Editing a minibinder against a Halomonas DUF1499 domain-containing protein

Target sequence: MSGGFFAGRRPTDLGVHQGRLKACPKTPNCVCSQSGDDKHHIAPLKSSRLKGAALIERIAEVLASWERTEIVTRREDYLHAECRSRMMGFTDDLECFWSEDEQVCHVRSASRLGKSDFDKNRNRVEQLRSALKTG

Starting binder: DAFLELIERNPEEFQRDFRRFIRRFLRRRLLRALNGDDDGGDDDDDDDYEMYKGYQGYQYYRYYLRQQQRQQQQ

The two are predicted to dock like this:
Amino acid sequence: MSGGFFAGRRPTDLGVHQGRLKACPKTPNCVCSQSGDDKHHIAPLKSSRLKGAALIERIAEVLASWERTEIVTRREDYLHAECRSRMMGFTDDLECFWSEDEQVCHVRSASRLGKSDFDKNRNRVEQLRSALKTG
Amino acid sequence: DAFLELIERNPEEFQRDFRRFIRRFLRRRLLRALNGDDDGGDDDDDDDYEMYKGYQGYQYYRYYLRQQQRQQQQ
Repeated sequence: MSGGFFAGRRPTDLGVHQGRLKACPKTPNCVCSQSGDDKHHIAPLKSSRLKGAALIERIAEVLASWERTEIVTRREDYLHAECRSRMMGFTDDLECFWSEDEQVCHVRSASRLGKSDFDKNRNRVEQLRSALKTG
Repeated sequence: DAFLELIERNPEEFQRDFRRFIRRFLRRRLLRALNGDDDGGDDDDDDDYEMYKGYQGYQYYRYYLRQQQRQQQQ
């Protein structure tokens, strides 16, 4: 299935540019660990056992087990996944980027459509953080 | 806004997918009522959230239709 209308359009400007994930827009349906304002900020991801490419690989394994979550792009230090809602197919974009300089995995989760996400993007990142604690 | 841009590009896809969603939403509610499972679990809350977002899209679609109607009349 091609995702339908409510999946929106895949943004063309995602990814890492000069060490940074795309900034969040003014709407509250975005969180990013590199954002400086409290509304959009979320802690980066860490693991006590895994760093770099190994952490990105572990994140990919966790996401592969999640319903309606598809990895679109995967590199040694970067991952982009699409997360879809059950009925209408609203799509959120989850990105993870390992920073060698900071020794953390930066994260961004943002909705393509609408203004409010009722904390869905924040909760998704926290769910991922929780899964990484056990692995 | 991204909703309006998508609607302008393909309004028939919006209409088809929104109608399909409404049918699925109502069917799920009916089946749960007929099976006696009406405790309002997590599935109902998620369905309501999606309906809320779809309704926001429908408001943009109504705006699009009003603009089309004005263009045809003028």

All structures and outcomes here are computed predictions, and none has been checked by experiment.

1. E50A with K53Y sharply reduces predicted binding relative to the starting binder, and no reliable complex emerges. Binder E50 originally hydrogen-bonds to target S85 and the backbone of loop residues R86, M87 and M88, while binder K53 rests against target F90. Alanine's side chain cannot make those bonds, a plausible cause, though the tyrosine may contribute.

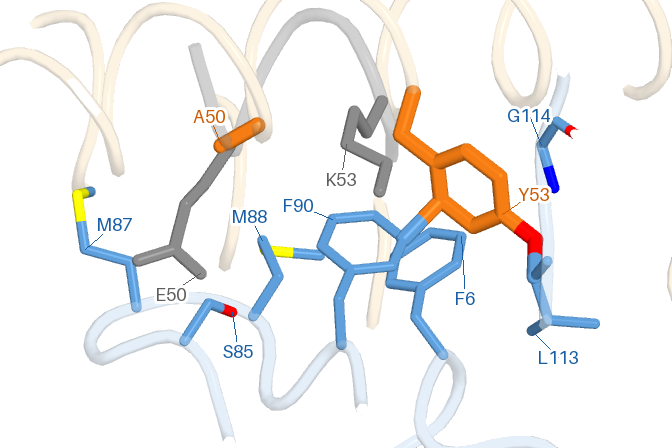
E50A and K53Y near target S85, M87, M88 and F90, with old side chains gray, new ones orange and target residues blue. These views use one predicted model apiece and draw its polar contacts as dashes; the text goes by what most predictions agree on, which may be fewer bonds.

2. F3L with E50I also brings a large predicted loss, leaving the binder's placement uncertain. In the starting binder, F3 on helix 1 nestles among target F5, F6, F90, L113 and G114. Leucine may fill this largely hydrophobic patch less well, and isoleucine offers no substitute for the glutamate's hydrogen bonds.

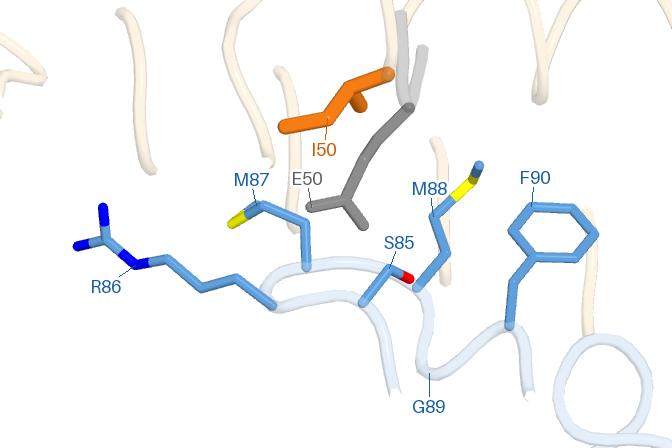
E50I beside target residues S85 to F90.

3. With L6E and E50R, predicted affinity is much lower and the docking unresolved. Binder L6 normally touches target F5, R9 and L113, so glutamate would bring charge to a partly greasy surface. Arginine at binder position 50 would replace a hydrogen-bond acceptor with a positive donor near target R86. Either could be costly.

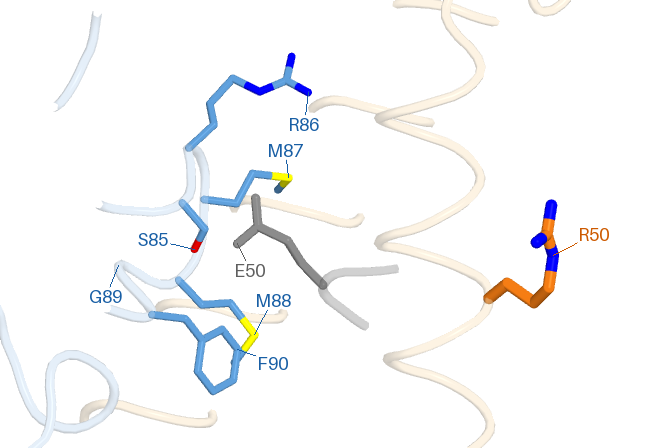
E50R overlaid on the earlier pose, beside target S85 to F90.

4. I7V and F25V make the modelled interaction far weaker, with no dependable arrangement of the chains. In the starting binder, I7 contacts target F5, whereas F25 only grazes target M87. Such modest contacts hardly explain so large a loss, though smaller side chains might loosen the binder's own core.

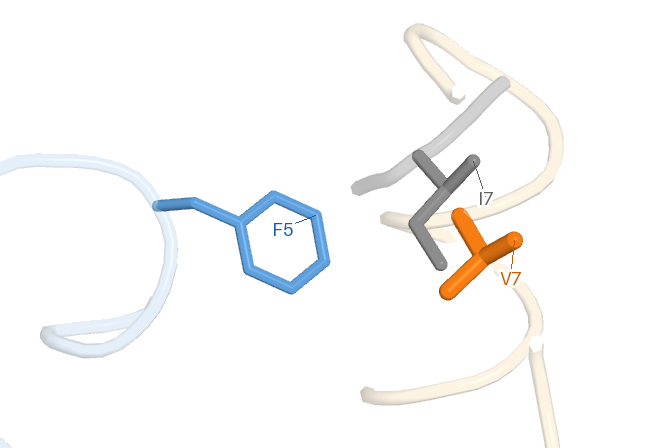
I7V next to target F5.

5. F14V plus D17L greatly reduces predicted binding, and the binder cannot be placed reliably. Both original helix 2 residues lie against target F5 and F6, and binder D17 also hydrogen-bonds to the target F5 backbone. Valine gives up aromatic surface and leucine cannot form that bond, but this design does not separate the two effects.

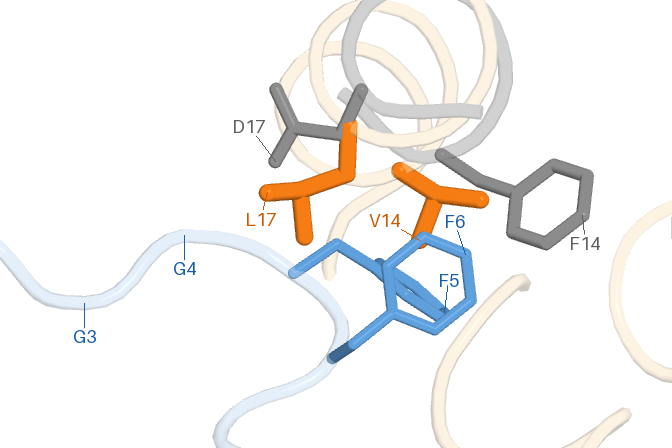
F14V and D17L overlaid on the earlier pose, near target F5 and F6.

6. R24I with E50H gives a steep predicted loss and no trustworthy complex, so the starting binder is still the current lead. Its R24 and E50 both hydrogen-bond to the backbone of target M87. Isoleucine has no polar group for this, and histidine probably cannot match the way a carboxylate fits the loop.

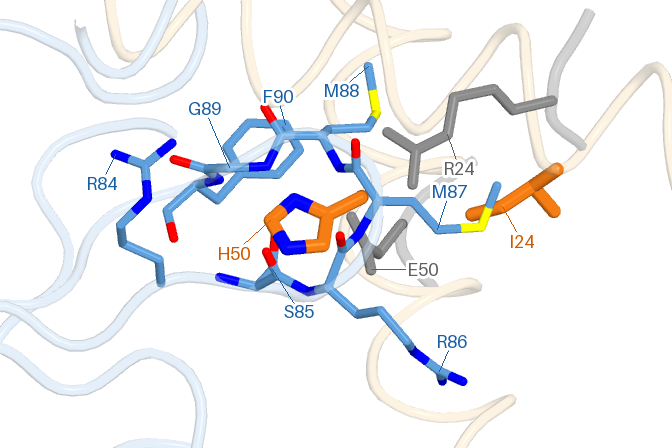
R24I and E50H overlaid on the earlier pose, along target R84 to F90.

7. Y52G with K53R improves predicted binding, and this design becomes the current lead. Binder R53 keeps the lysine's contact with target F90 and adds contact with F118, a salt bridge to D92 and a hydrogen bond to the L113 backbone. Binder Q56 also gains a bond to the target S116 backbone. Arginine's broad, flat tip suits this mix of rings and oxygens. That plausibly outweighs the losses: binder G52 nearly leaves target F118, binder D46 loses target K120, and binder Y49 loses target D117.

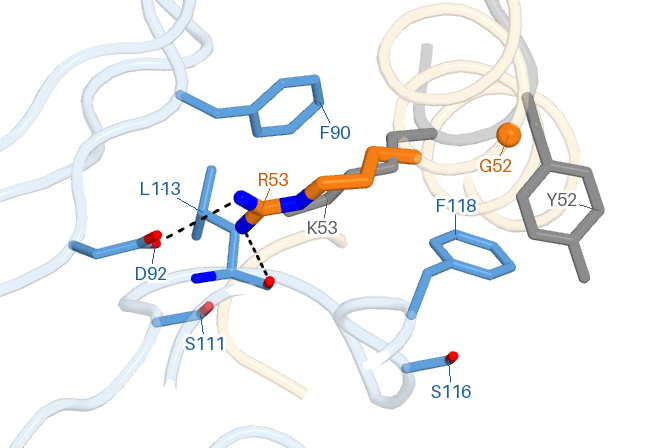
Y52G and K53R among target F90, D92, L113, S116 and F118.

8. F25V with R53K leaves predicted affinity far lower than the current lead's, without a reliable binding mode. Lysine probably cannot hold target D92 and the L113 backbone together as arginine does. However, the starting binder docks with that lysine, and F25V also appears in design 4, so binder F25 may matter despite its faint contact with target M87.

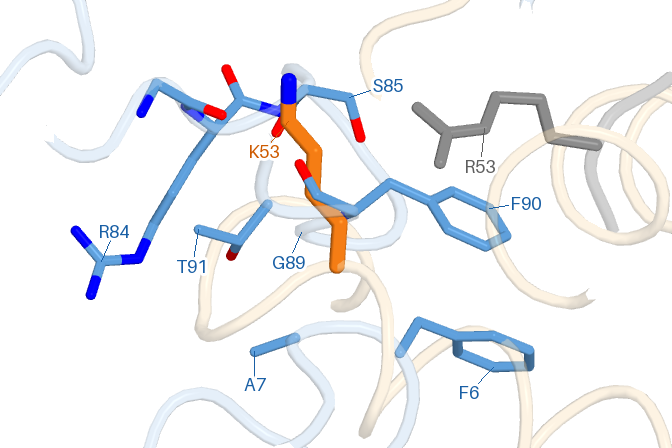
R53K overlaid on the earlier pose, with target F6, S85 and F90 among the residues drawn.

9. The modelled interaction gets much weaker with F3K and F21H, and the docking becomes uncertain. Binder F3 occupies the patch around target F6, F90 and L113, while binder F21 covers target M87 and M88. A charged lysine and a smaller, polar histidine are presumably poor partners for these nonpolar surfaces.

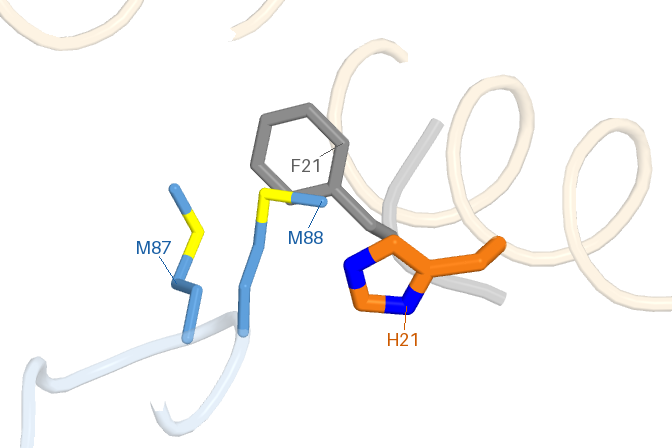
F21H beside target M87 and M88.

10. L6A with F14W reduces predicted binding. Binder A6 still reaches target F5 but loses the leucine's contacts with target R9 and L113. Binder W14 meets target F5 and F6, as the phenylalanine does. The contacts point toward the shortened side chain, although a cost from the larger ring remains possible.

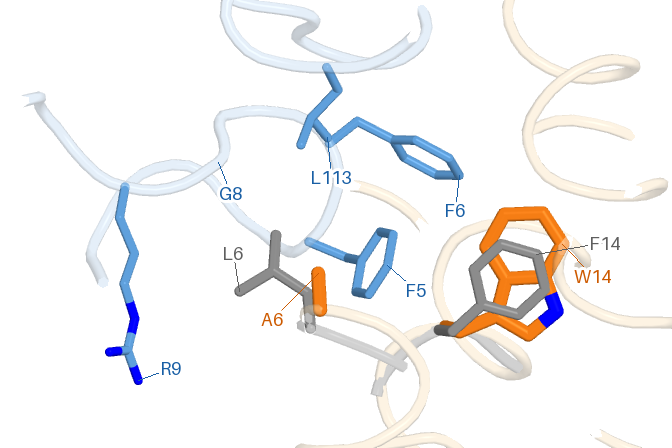
L6A and F14W near target F5, F6, R9 and L113.

11. R24E and D46E produce a predicted gain, and both carry forward. Binder R24 by now only brushes target R86 and M87, whereas E24 settles against the methionine. Binder E46 trades the aspartate's salt bridge with target R86 for one with K120, and both binder E46 and E50 lie against target R86. Longer reach and less positive charge near this basic patch may each help.

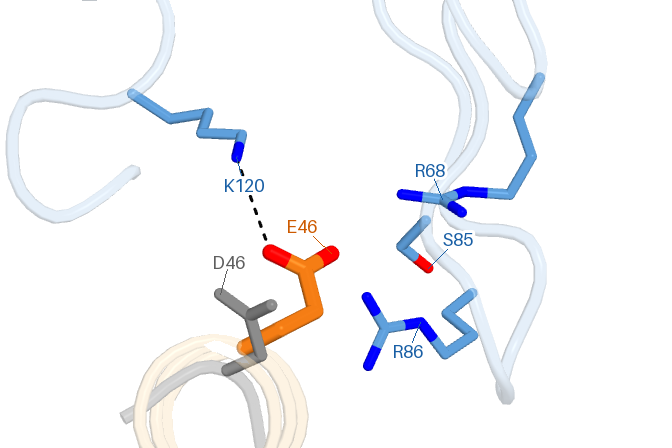
D46E among target R68, S85, R86 and K120.

12. I7M with R53T cuts predicted binding heavily and yields no convincing complex. Threonine is probably too short to reproduce the arginine's links to target D92 and L113 or its coverage of F90 and F118. Methionine may also disturb the contact between binder position 7 and target F5.

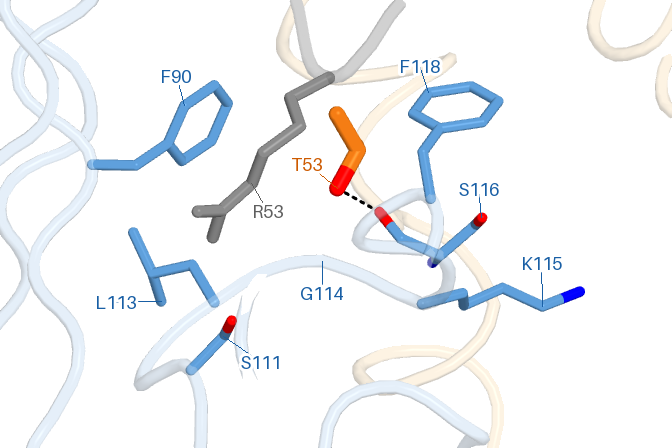
R53T near target F90, L113, S116 and F118.

13. Predicted affinity is much lower with E46D and R53I. Binder I53 retains target F90 but loses D92, L113 and F118. Binder F3, I7 and D17 also lose interactions with target F5. Binder D46 forms salt bridges with target R68 and R86 as well as K120, and binder Y49 picks up target D92, yet these gains do not compensate. Since earlier leads tolerate D46, losing the arginine is the likelier cause.

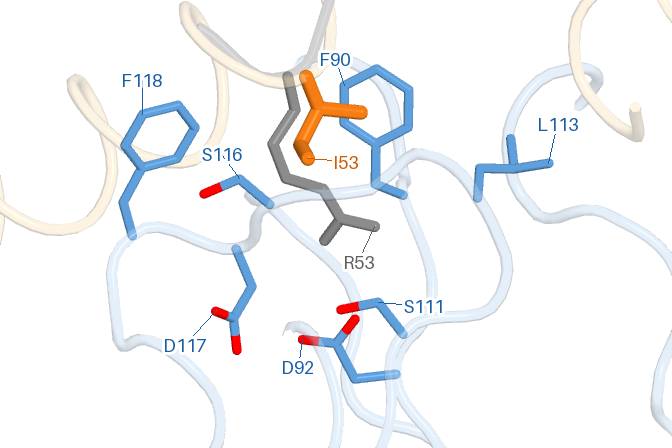
R53I near target F90, D92, L113 and F118.

14. F14M with E50D causes a large predicted loss, and the binder's position is unresolved. Aspartate keeps the charge but is one carbon shorter, perhaps too short to bond with target S85 and the R86 to M88 backbone. Methionine simultaneously removes a ring facing target F5 and F6, so either edit could be responsible.

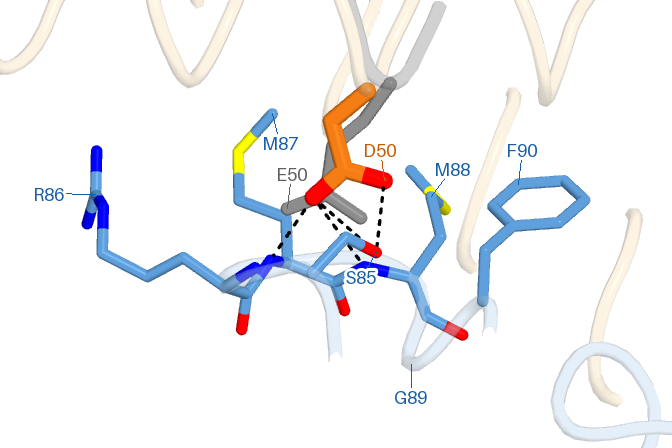
E50D beside target S85 to F90.

15. With D17G and D48N, the modelled interaction gets stronger, and both edits join the current lead. Binder G17 gives up the hydrogen bond to target F5 and only skims F6, while binder position 48 has no persistent target contact before or after. New salt bridges link binder E46 to target R68 and binder D47 to target R86, as binder F3 and F18 shed some packing. A shift toward the basic patch may explain the gain, but the edited residues' own contacts do not.

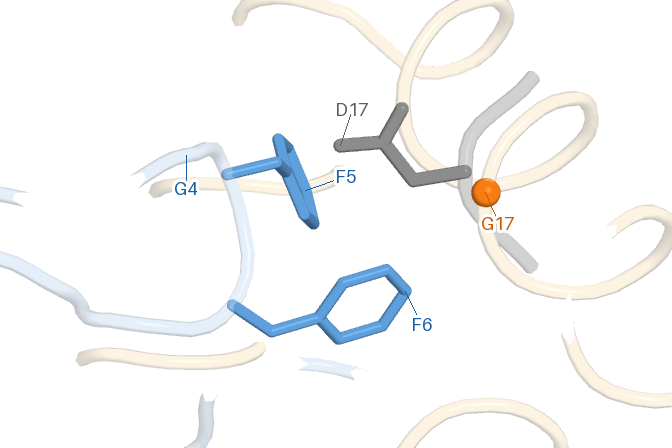
D17G next to target G4, F5 and F6.

16. F14Y with F18Y lowers predicted affinity. Binder Y14 keeps target F5 and F6, and binder Y18 turns a marginal contact with target M88 into a fuller one. These contacts do not account for the loss, though partly burying the added hydroxyls could carry a cost.

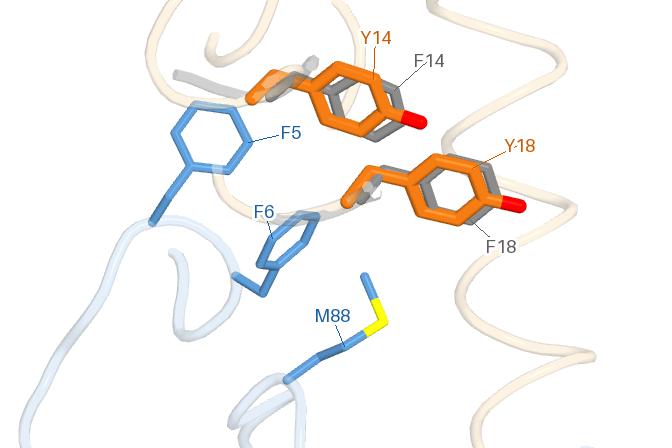
F14Y and F18Y near target F5, F6 and M88.

17. L26R with Q56D strongly reduces predicted binding. Binder Q56 hydrogen-bonds to the backbone of target K115 and S116, which the shorter aspartate scarcely reaches, and binder R53 loses its bond to target L113. A looser hold on this loop is a likely cause. Binder position 26 makes no lasting target contact in either form, but arginine there might disturb the fold.

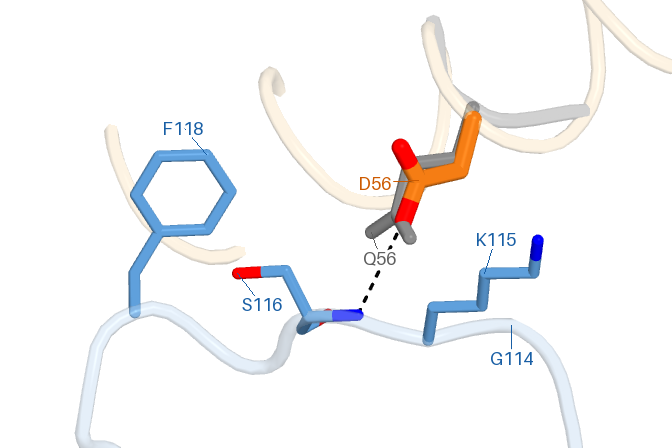
Q56D beside target G114, K115, S116 and F118.

Design 15 is the best overall, carrying D17G, R24E, D46E, D48N, Y52G and K53R. Its interface is confidently modelled, and its predicted binding is greatly improved over the start.

Final binder: DAFLELIERNPEEFQRGFRRFIREFLRRRLLRALNGDDDGGDDDDEDNYEMGRGYQGYQYYRYYLRQQQRQQQQ

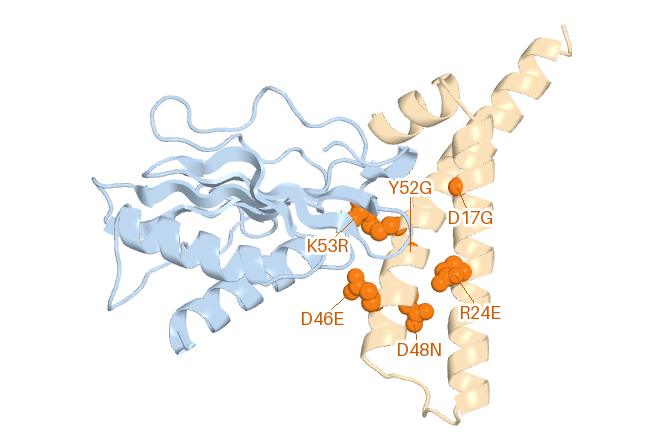
The final complex, with the target pale blue, the binder pale orange and side chains that differ from the start as orange spheres.

The predictions favor long polar side chains on binder helix 3: glutamate at 50 for target S85 and the adjoining backbone, arginine at 53 for target D92, F90, L113 and F118, and glutamine at 56 for the target K115 and S116 backbone. Acidic binder residues at 43, 46 and 47 complement the patch of target R68, R86 and K120.

They also favor keeping the hydrophobic face of helices 1 and 2. Binder F3, L6, I7 and F14 cover the surface around target F5, F6 and L113, and binder F21 covers target M87 and M88. Because the edits come in pairs, individual preferences remain inferences. The changes to avoid appear to be replacing binder E50 or R53, even with the same charge, shortening Q56, and making the hydrophobic residues smaller or more polar, possibly including F25 and L26 despite their scant target contact.